Scientist: A tyrosine on a loop is the landmark of this site on the target, an OmpR/PhoB-type domain-containing protein.

The target sequence is: MAVVMDETTTSLVFARWTLHGDGRLTGVEADIQLAPKEGHVLRLLLASGGALMTKDRLLELAWPRGEVADESLTRCIYSLRKHLRADKGFIKTIYGKGYRFTCPVRTGDQPRAVAHVCAVCGQASNVQS

The starting design, a 76-residue minibinder, is: SPEEERDARRSFLGLLGLIIRDIEEDAEAVERAVRSGSSEETIEKLAGDLSNDVADLIQGVESNVKARARARAAAQ

Backbone model:
Amino acid sequence: MAVVMDETTTSLVFARWTLHGDGRLTGVEADIQLAPKEGHVLRLLLASGGALMTKDRLLELAWPRGEVADESLTRCIYSLRKHLRADKGFIKTIYGKGYRFTCPVRTGDQPRAVAHVCAVCGQASNVQS
Amino acid sequence: SPEEERDARRSFLGLLGLIIRDIEEDAEAVERAVRSGSSEETIEKLAGDLSNDVADLIQGVESNVKARARARAAAQ
């Protein structure tokens, strides 16, 4: 799993929060560097489009080598909720199954910075929609 | 190893304690919101936070119990 260092193309925005590509989580009065697994789990939840992310799927994706204590995911969720403070309810526990992210999510503001469509082929050469 | 299992159990109990503390805080927040006449929206949000923390506690305990049972069966 490669570490992505392109903060502008991988940012995810939800409500007043931004998860940057380097694992930094920023909000109105918050600027937090997430631990690597915390950042990875949050990104998986944000990318899910509000779908149920099962415990097994999160463990498989975030801990691909399978070396994980039973508490590892629970501890990540606990920490993420602490970081989100009053917005901790954005991460909803679906008892017996896993978690859902309940707030709409969008990609960062790449179109304002560098987005364009190639005039020759019509494909977005520097934009991901 | 017995020491690794002891350490893992201690770490898990520590996590349970943190979640229980959050449950206590969430319950107090609900009580204060009711006493102060907060909006129904605010009270429901706080109750939802409490519900999430309780669900996390229960889910965590069940997962740990199942993992111990699997480890015991595999060792036999």

How do they meet?

Colleague: The binder's first helix lies against target Glu71, Thr74, Arg75 and Tyr78. Its second runs past target Lys88 and Arg81 to the strand carrying Thr93 and that loop tyrosine, Tyr95. Every structure and every effect on binding here is computed by a predictive model, and none is measured. Each mutant of the binder is compared with the parent sequence, meaning the best design so far.

Scientist: What happens with leucine 18 to isoleucine in the first helix and glutamate 62 to asparagine in the second?

Colleague: That mutant ranks worse. Binder Ile18 still rests against target Tyr78, though binder Asp22 no longer does. Asn62 keeps the hydrogen bond to target Tyr95 but loses the packing, perhaps because it is shorter than glutamate.

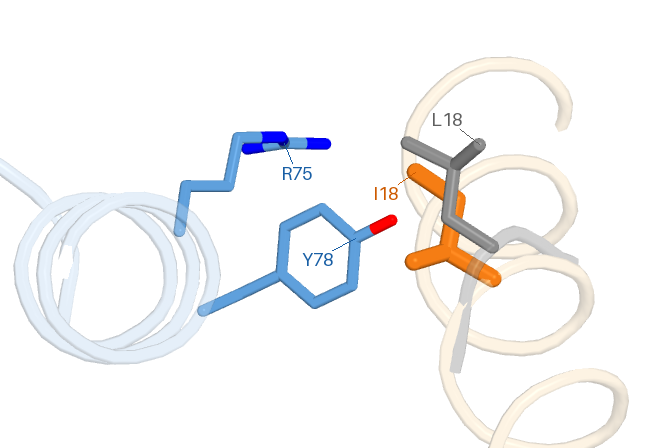
Leucine 18 to isoleucine near target Arg75 and Tyr78, with the old side chain gray, the new one orange and target residues blue. In every panel, a dashed line is a polar contact in that particular model; a bond that most other predictions lack is treated as absent in the text.

Scientist: And leucine 15 to glutamate with leucine 18 to isoleucine, both in the first helix?

Colleague: It comes out far behind in the prediction. The binder cannot be placed reliably, so there are no new contacts to read. In the parent sequence, Leu15 nestles among target Glu71, Thr74, Arg75 and Tyr78. Burying a carboxylate there, beside another glutamate, is plausibly costly.

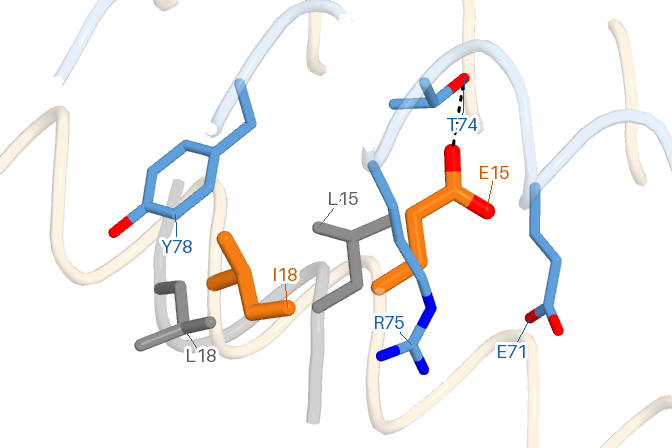
Leucine 15 to glutamate and leucine 18 to isoleucine, with target Glu71, Thr74, Arg75 and Tyr78.

Scientist: What about isoleucine 58 to tyrosine and alanine 67 to lysine, on the second helix?

Colleague: The pair is expected to hurt. Tyr58 lies against target Tyr95, as isoleucine does, and position 67 only grazes the target either way. Binder Ser63 gains a hydrogen bond to target Asp70, but binder Glu62 loses its packing against Tyr95, possibly crowded by the larger ring.

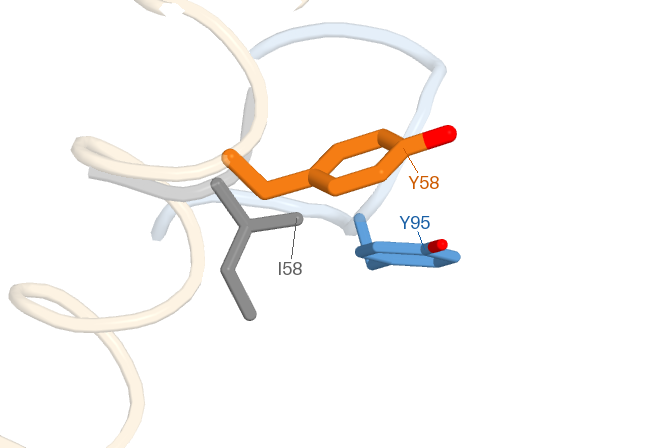
Isoleucine 58 to tyrosine beside target Tyr95.

Scientist: How does leucine 15 to methionine fare with isoleucine 19 to valine, one turn along?

Colleague: The modelled interface deteriorates. Met15 keeps contact with target Glu71 and Thr74 but gives up Arg75 and Tyr78. The smaller Val19 still brushes target Thr74 but no longer reaches Tyr78. Both replacements are hydrophobic, which suggests that shape matters on this patch too.

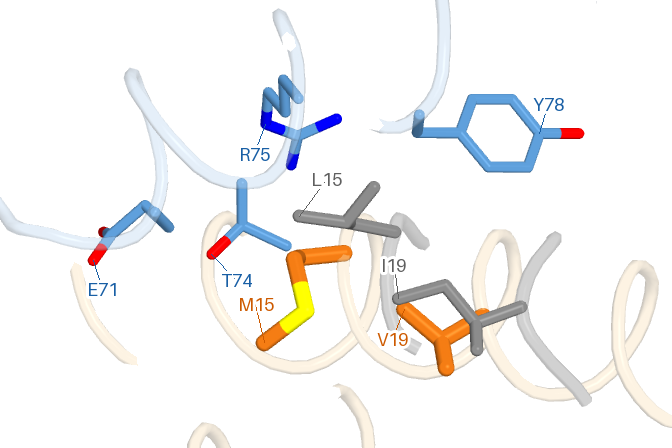
Leucine 15 to methionine and isoleucine 19 to valine, with target Glu71, Thr74, Arg75 and Tyr78.

Scientist: Take isoleucine 19 to leucine, plus aspartate 49 to asparagine in the second helix.

Colleague: This mutant comes out ahead in the prediction and becomes the parent sequence. Locally, little changes: position 19 still skims target Thr74 and Tyr78, and position 49 still leans on target Lys88. Elsewhere, binder Asn52 now meets target Lys92, binder Ala55 meets target Tyr95, and binder Ser63 hydrogen-bonds to target Asp70. The second helix may settle more closely, though neither replacement can take the credit alone.

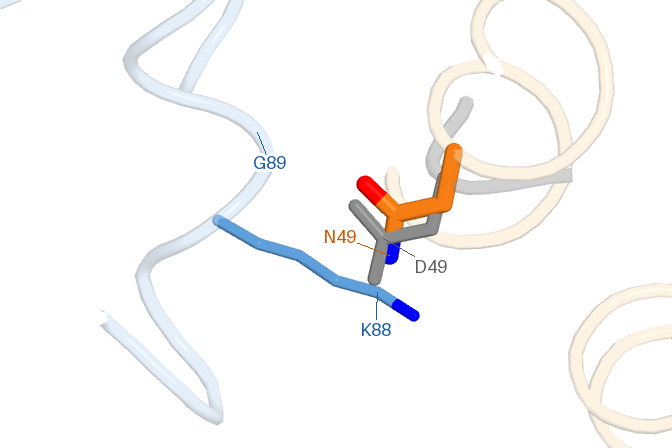
Aspartate 49 to asparagine near target Lys88 and Gly89.

Scientist: What follows from glutamate 25 to asparagine in the first helix, with asparagine 49 to aspartate?

Colleague: It is a poorer predicted binder. Position 25 loses its faint contact with target Lys82, while Asp49 stays against target Lys88. The binder also loses the contacts of Asn52 with target Lys92, Gln59 with target Tyr95 and Ser63 with target Asp70. The small local changes do not readily explain those losses.

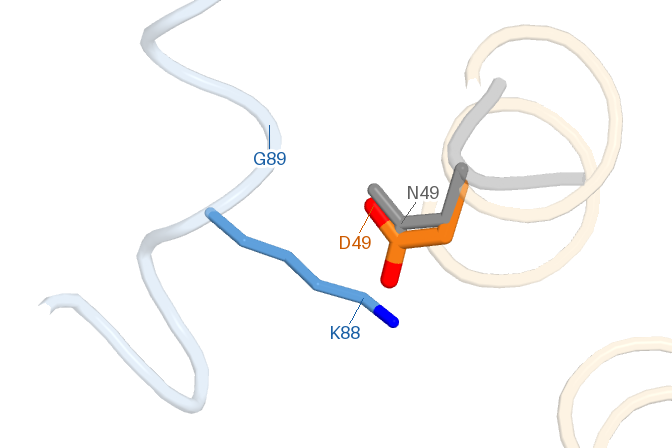
Asparagine 49 to aspartate near target Lys88 and Gly89.

Scientist: And serine 11 to alanine with leucine 18 to glutamate, in the first helix?

Colleague: That ranks far worse. Binder Ser11 hydrogen-bonds to target Glu71 and Arg75, whereas alanine, lacking the hydroxyl, hardly reaches Arg75. Glu18 stays against target Tyr78 and adds a hydrogen bond to it. Binder Leu15 and Leu19 gain packing on that ring, but Leu15 leaves target Glu71. The lost serine bonds may outweigh the gains, or the new charge may be costly too.

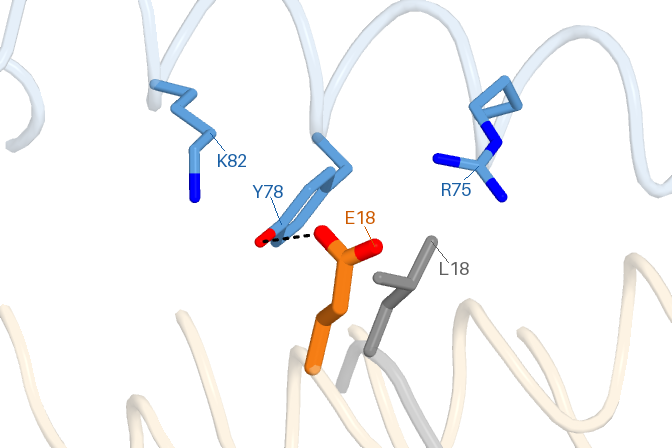
Leucine 18 to glutamate with target Arg75, Tyr78 and Lys82.

Scientist: How about aspartate 22 to serine in the first helix, with asparagine 49 to aspartate?

Colleague: The modelled interface improves, and both replacements pass into the parent sequence. Ser22 gives up a salt bridge to target Lys82 and only grazes Tyr78, while position 49 remains against target Lys88. The contacts do not explain the gain, although exposed salt bridges often contribute little because water competes for both charges.

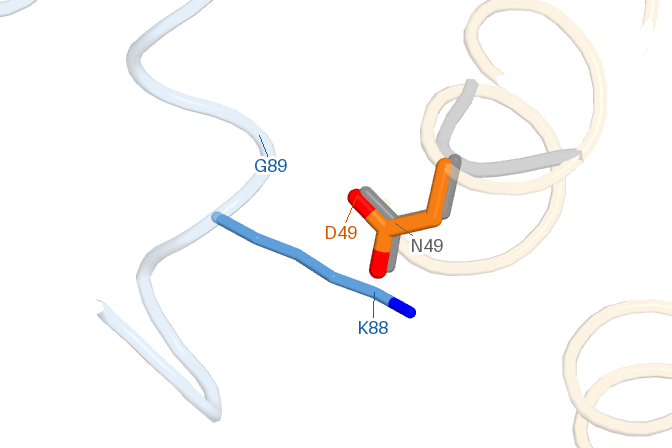
Asparagine 49 to aspartate beside target Lys88 and Gly89.

Scientist: What do aspartate 49 to asparagine and alanine 55 to isoleucine do in the second helix?

Colleague: They come out about level, so the parent sequence stays. Position 49 keeps its contact with target Lys88, and Ile55 sits against target Thr93 and Tyr95, just as alanine does. There seems to be room for extra bulk, without an evident reward.

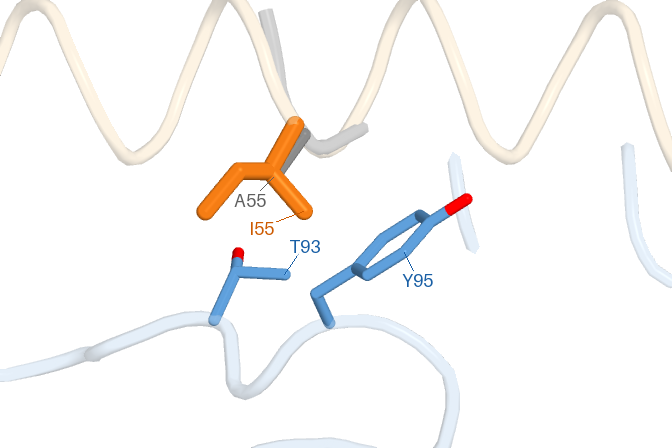
Alanine 55 to isoleucine with target Thr93 and Tyr95.

Scientist: Suppose alanine 55 to isoleucine comes with asparagine 52 to aspartate, a turn earlier?

Colleague: The ranking is about the same, and neither is kept. Binder Asn52 lies against target Arg81 and Lys92 and hydrogen-bonds to the backbone of Ile91 and Thr93. Aspartate, lacking the amide donor, loses the Ile91 bond but forms a salt bridge with Lys92. Binder Asp53 also pairs with target Lys88, so gains and losses may cancel.

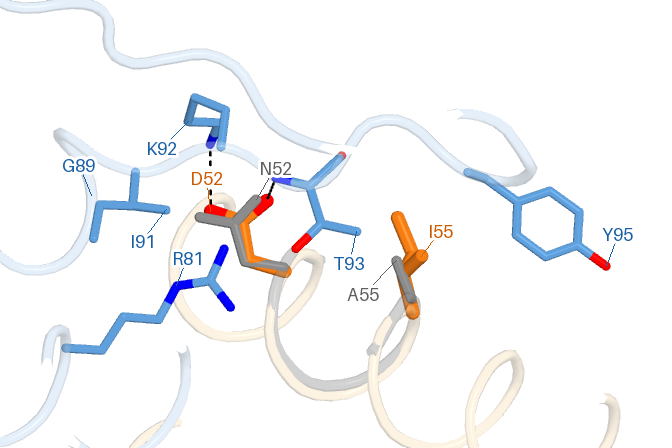
Asparagine 52 to aspartate and alanine 55 to isoleucine, with target Arg81, Ile91, Lys92, Thr93 and Tyr95.

Scientist: And asparagine 52 to tryptophan with glutamine 59 to histidine, along the same helix?

Colleague: This is a far poorer predicted binder, with no dependable placement on the target. In the parent sequence, both positions bond to the target's backbone, Asn52 at Ile91 and Thr93, and Gln59 at Gly96. Such bonds need precise distances and angles, which bulky rings probably cannot reproduce here.

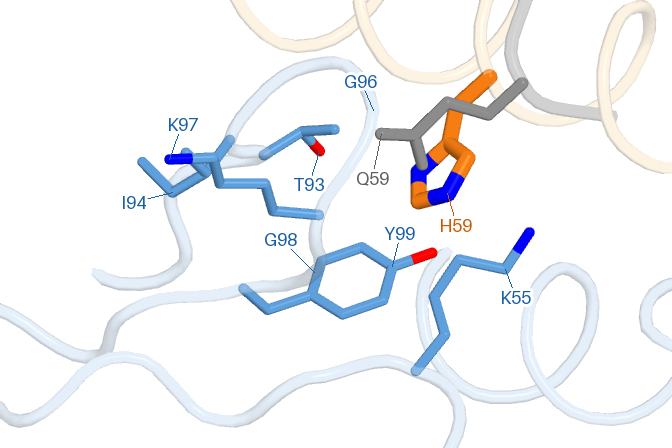
Glutamine 59 to histidine near target Lys55, Thr93, Gly96 and Tyr99.

Scientist: What about aspartate 26 to phenylalanine in the first helix, with asparagine 52 to serine?

Colleague: It falls far behind in the prediction, and no trustworthy arrangement emerges. Phenylalanine cannot make the salt bridge from binder Asp26 to target Lys88, and serine may be too short to span the target backbone as asparagine does. Either loss could be responsible.

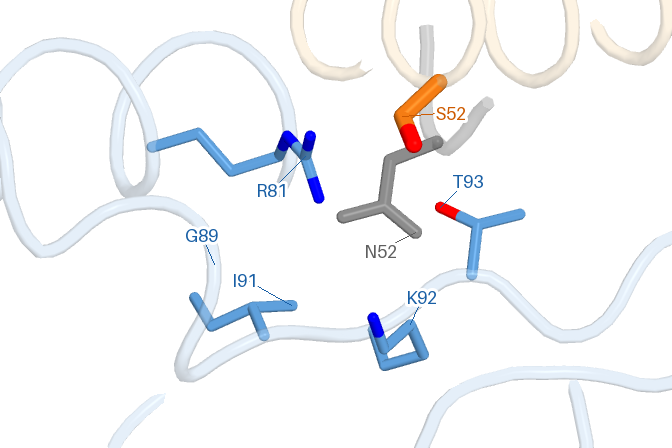
Asparagine 52 to serine near target Arg81, Ile91, Lys92 and Thr93.

Scientist: How does serine 11 to alanine do alongside serine 22 to aspartate?

Colleague: The modelled interface deteriorates sharply. Ala11 keeps a backbone hydrogen bond to target Arg75 but loses the side-chain bonds to Glu71 and Arg75. Asp22 regains its salt bridge with target Lys82 and rests on Tyr78. Both mutants carrying Ala11 rank far worse, which points to the hydroxyl, though neither isolates it.

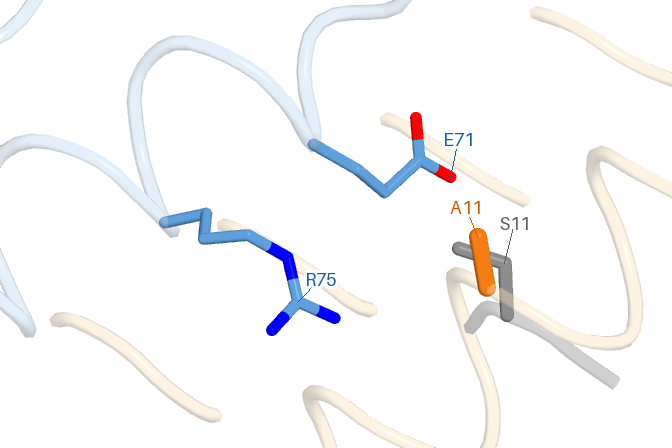
Serine 11 to alanine with target Glu71 and Arg75.

Scientist: Consider alanine 55 to serine and glutamine 59 to arginine.

Colleague: Together they are expected to hurt a great deal. Ser55 keeps alanine's contacts with target Thr93 and Tyr95. Arg59 loses glutamine's bond to the backbone of target Gly96 and its snug fit against Tyr95, making only glancing contacts. That seems the likelier cause, and a new hydrogen bond from binder Asp56 to target Tyr99 does not compensate.

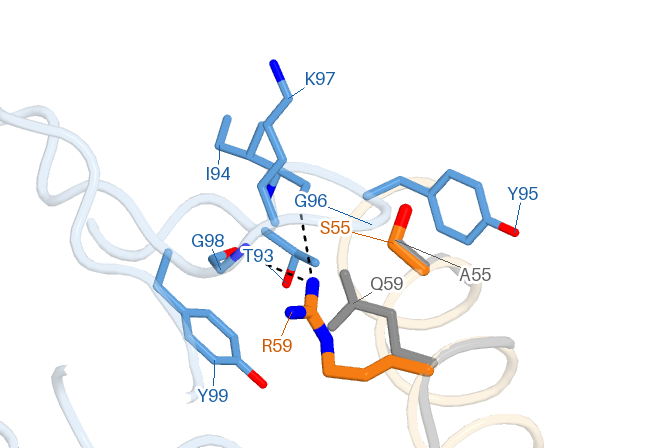
Glutamine 59 to arginine and alanine 55 to serine, with target Thr93, Tyr95, Gly96 and Tyr99.

Scientist: What comes of leucine 19 to methionine with glutamate 62 to leucine?

Colleague: The mutant ranks worse. Met19 sits more firmly against target Thr74, but Leu62 cannot hydrogen-bond to target Tyr95 and scarcely contacts it. Binder Ser63 also switches its hydrogen bond from target Asp70 to Lys55. A looser hold on Tyr95 may cost more than methionine adds.

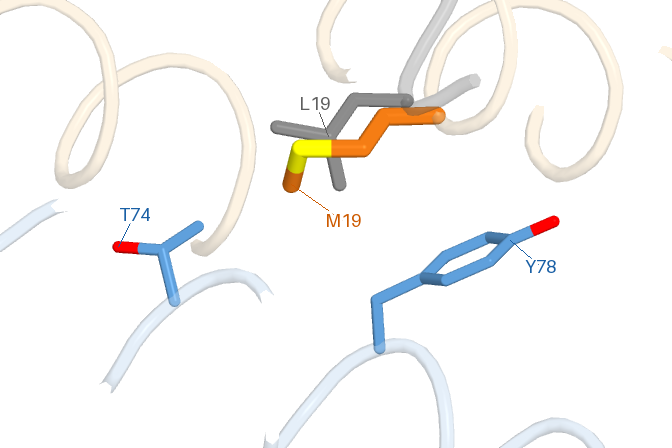
Leucine 19 to methionine with target Thr74 and Tyr78.

Scientist: And leucine 15 to threonine with aspartate 49 to threonine?

Colleague: It is a much poorer predicted binder. Thr15 keeps contact with target Thr74 and Arg75, even hydrogen-bonding to the latter, but loses Glu71. Thr49 still meets target Lys88, while binder Lys45 loses its bond to the backbone of target Ala86. Threonine probably fills leucine's space poorly, and its branching near the backbone generally disfavors helices.

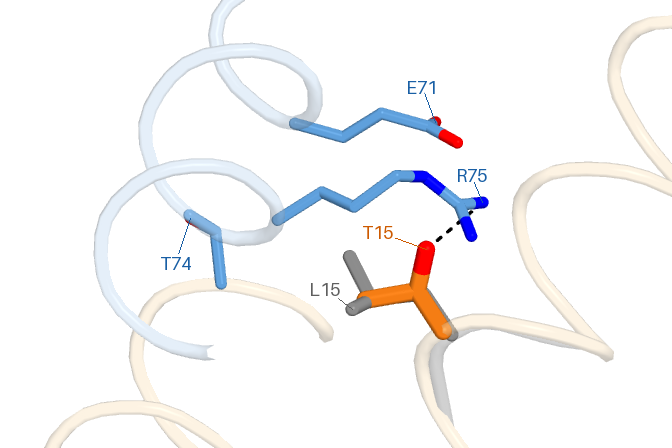
Leucine 15 to threonine with target Glu71, Thr74 and Arg75.

Scientist: What about aspartate 26 to glutamate, with aspartate 56 to glutamine in the second helix?

Colleague: That comes out behind in the prediction. Glu26 preserves the salt bridge to target Lys88. Gln56 trades aspartate's salt bridge with target Arg81 and hydrogen bond to Thr93 for bonds to target Tyr99 and the Thr74 backbone. Binder Asp53 picks up Arg81, but binder Asn52 loses its bond to target Ile91. A short acid at position 56 may organize this region better.

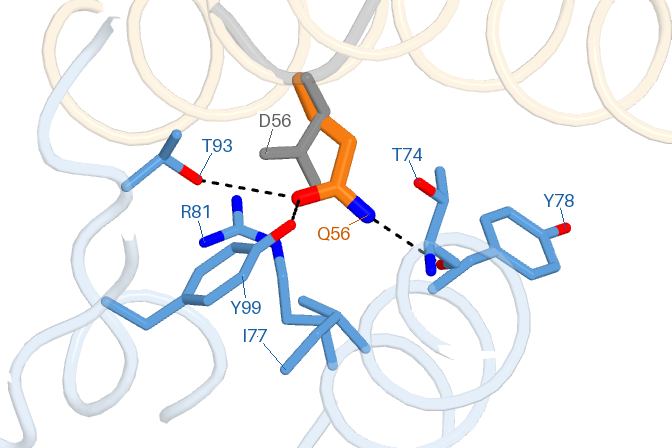
Aspartate 56 to glutamine with target Thr74, Ile77, Arg81, Thr93 and Tyr99.

Scientist: Which design ranks best overall?

Colleague: The one carrying isoleucine 19 to leucine and aspartate 22 to serine, with position 49 back at its original aspartate. It ranks far better than the start, and its interface is predicted with confidence.

Its sequence is: SPEEERDARRSFLGLLGLLIRSIEEDAEAVERAVRSGSSEETIEKLAGDLSNDVADLIQGVESNVKARARARAAAQ

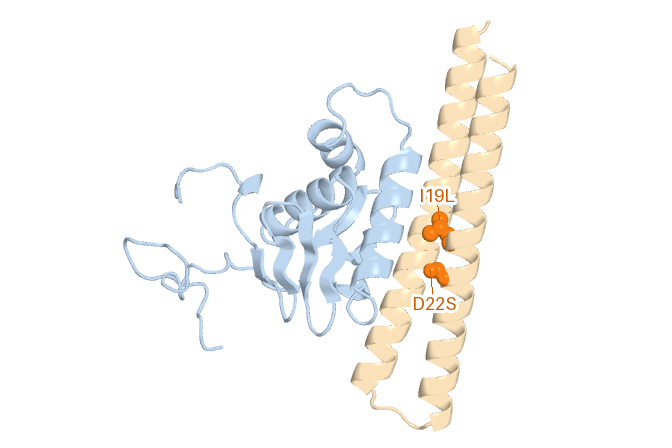
The whole final complex, with the target pale blue, the binder pale orange and side chains that differ from the start as orange spheres.

Scientist: So what does this target want from a binder?

Colleague: Because the replacements come in pairs, each position's role is an inference. On the binder's first helix, the predictions favor a small hydroxyl at 11 for target Glu71 and Arg75, leucine at 15 against those residues and Thr74, leucine at 18 on target Tyr78, and an acid at 26 for target Lys88. They also favor binder Leu19 with Ser22, although both make only light contact.

On the second helix, they favor precisely placed polar groups: asparagine or aspartate at 52 for the target strand's backbone, aspartate at 56 for target Arg81 and Thr93, glutamine at 59 for the backbone of target Gly96, and glutamate at 62 for target Tyr95. Alanine or isoleucine at 55 and isoleucine at 58 complete the packing around that tyrosine, while position 49 accepts aspartate or asparagine.

The predictions argue against removing the hydroxyl at 11, putting polar side chains or methionine at 15, placing rings at 26, 52, 58 or 59, using arginine at 59, or swapping the acids at 56 and 62 for neutral residues. A new hydrogen bond or salt bridge is not enough by itself to make a better predicted binder.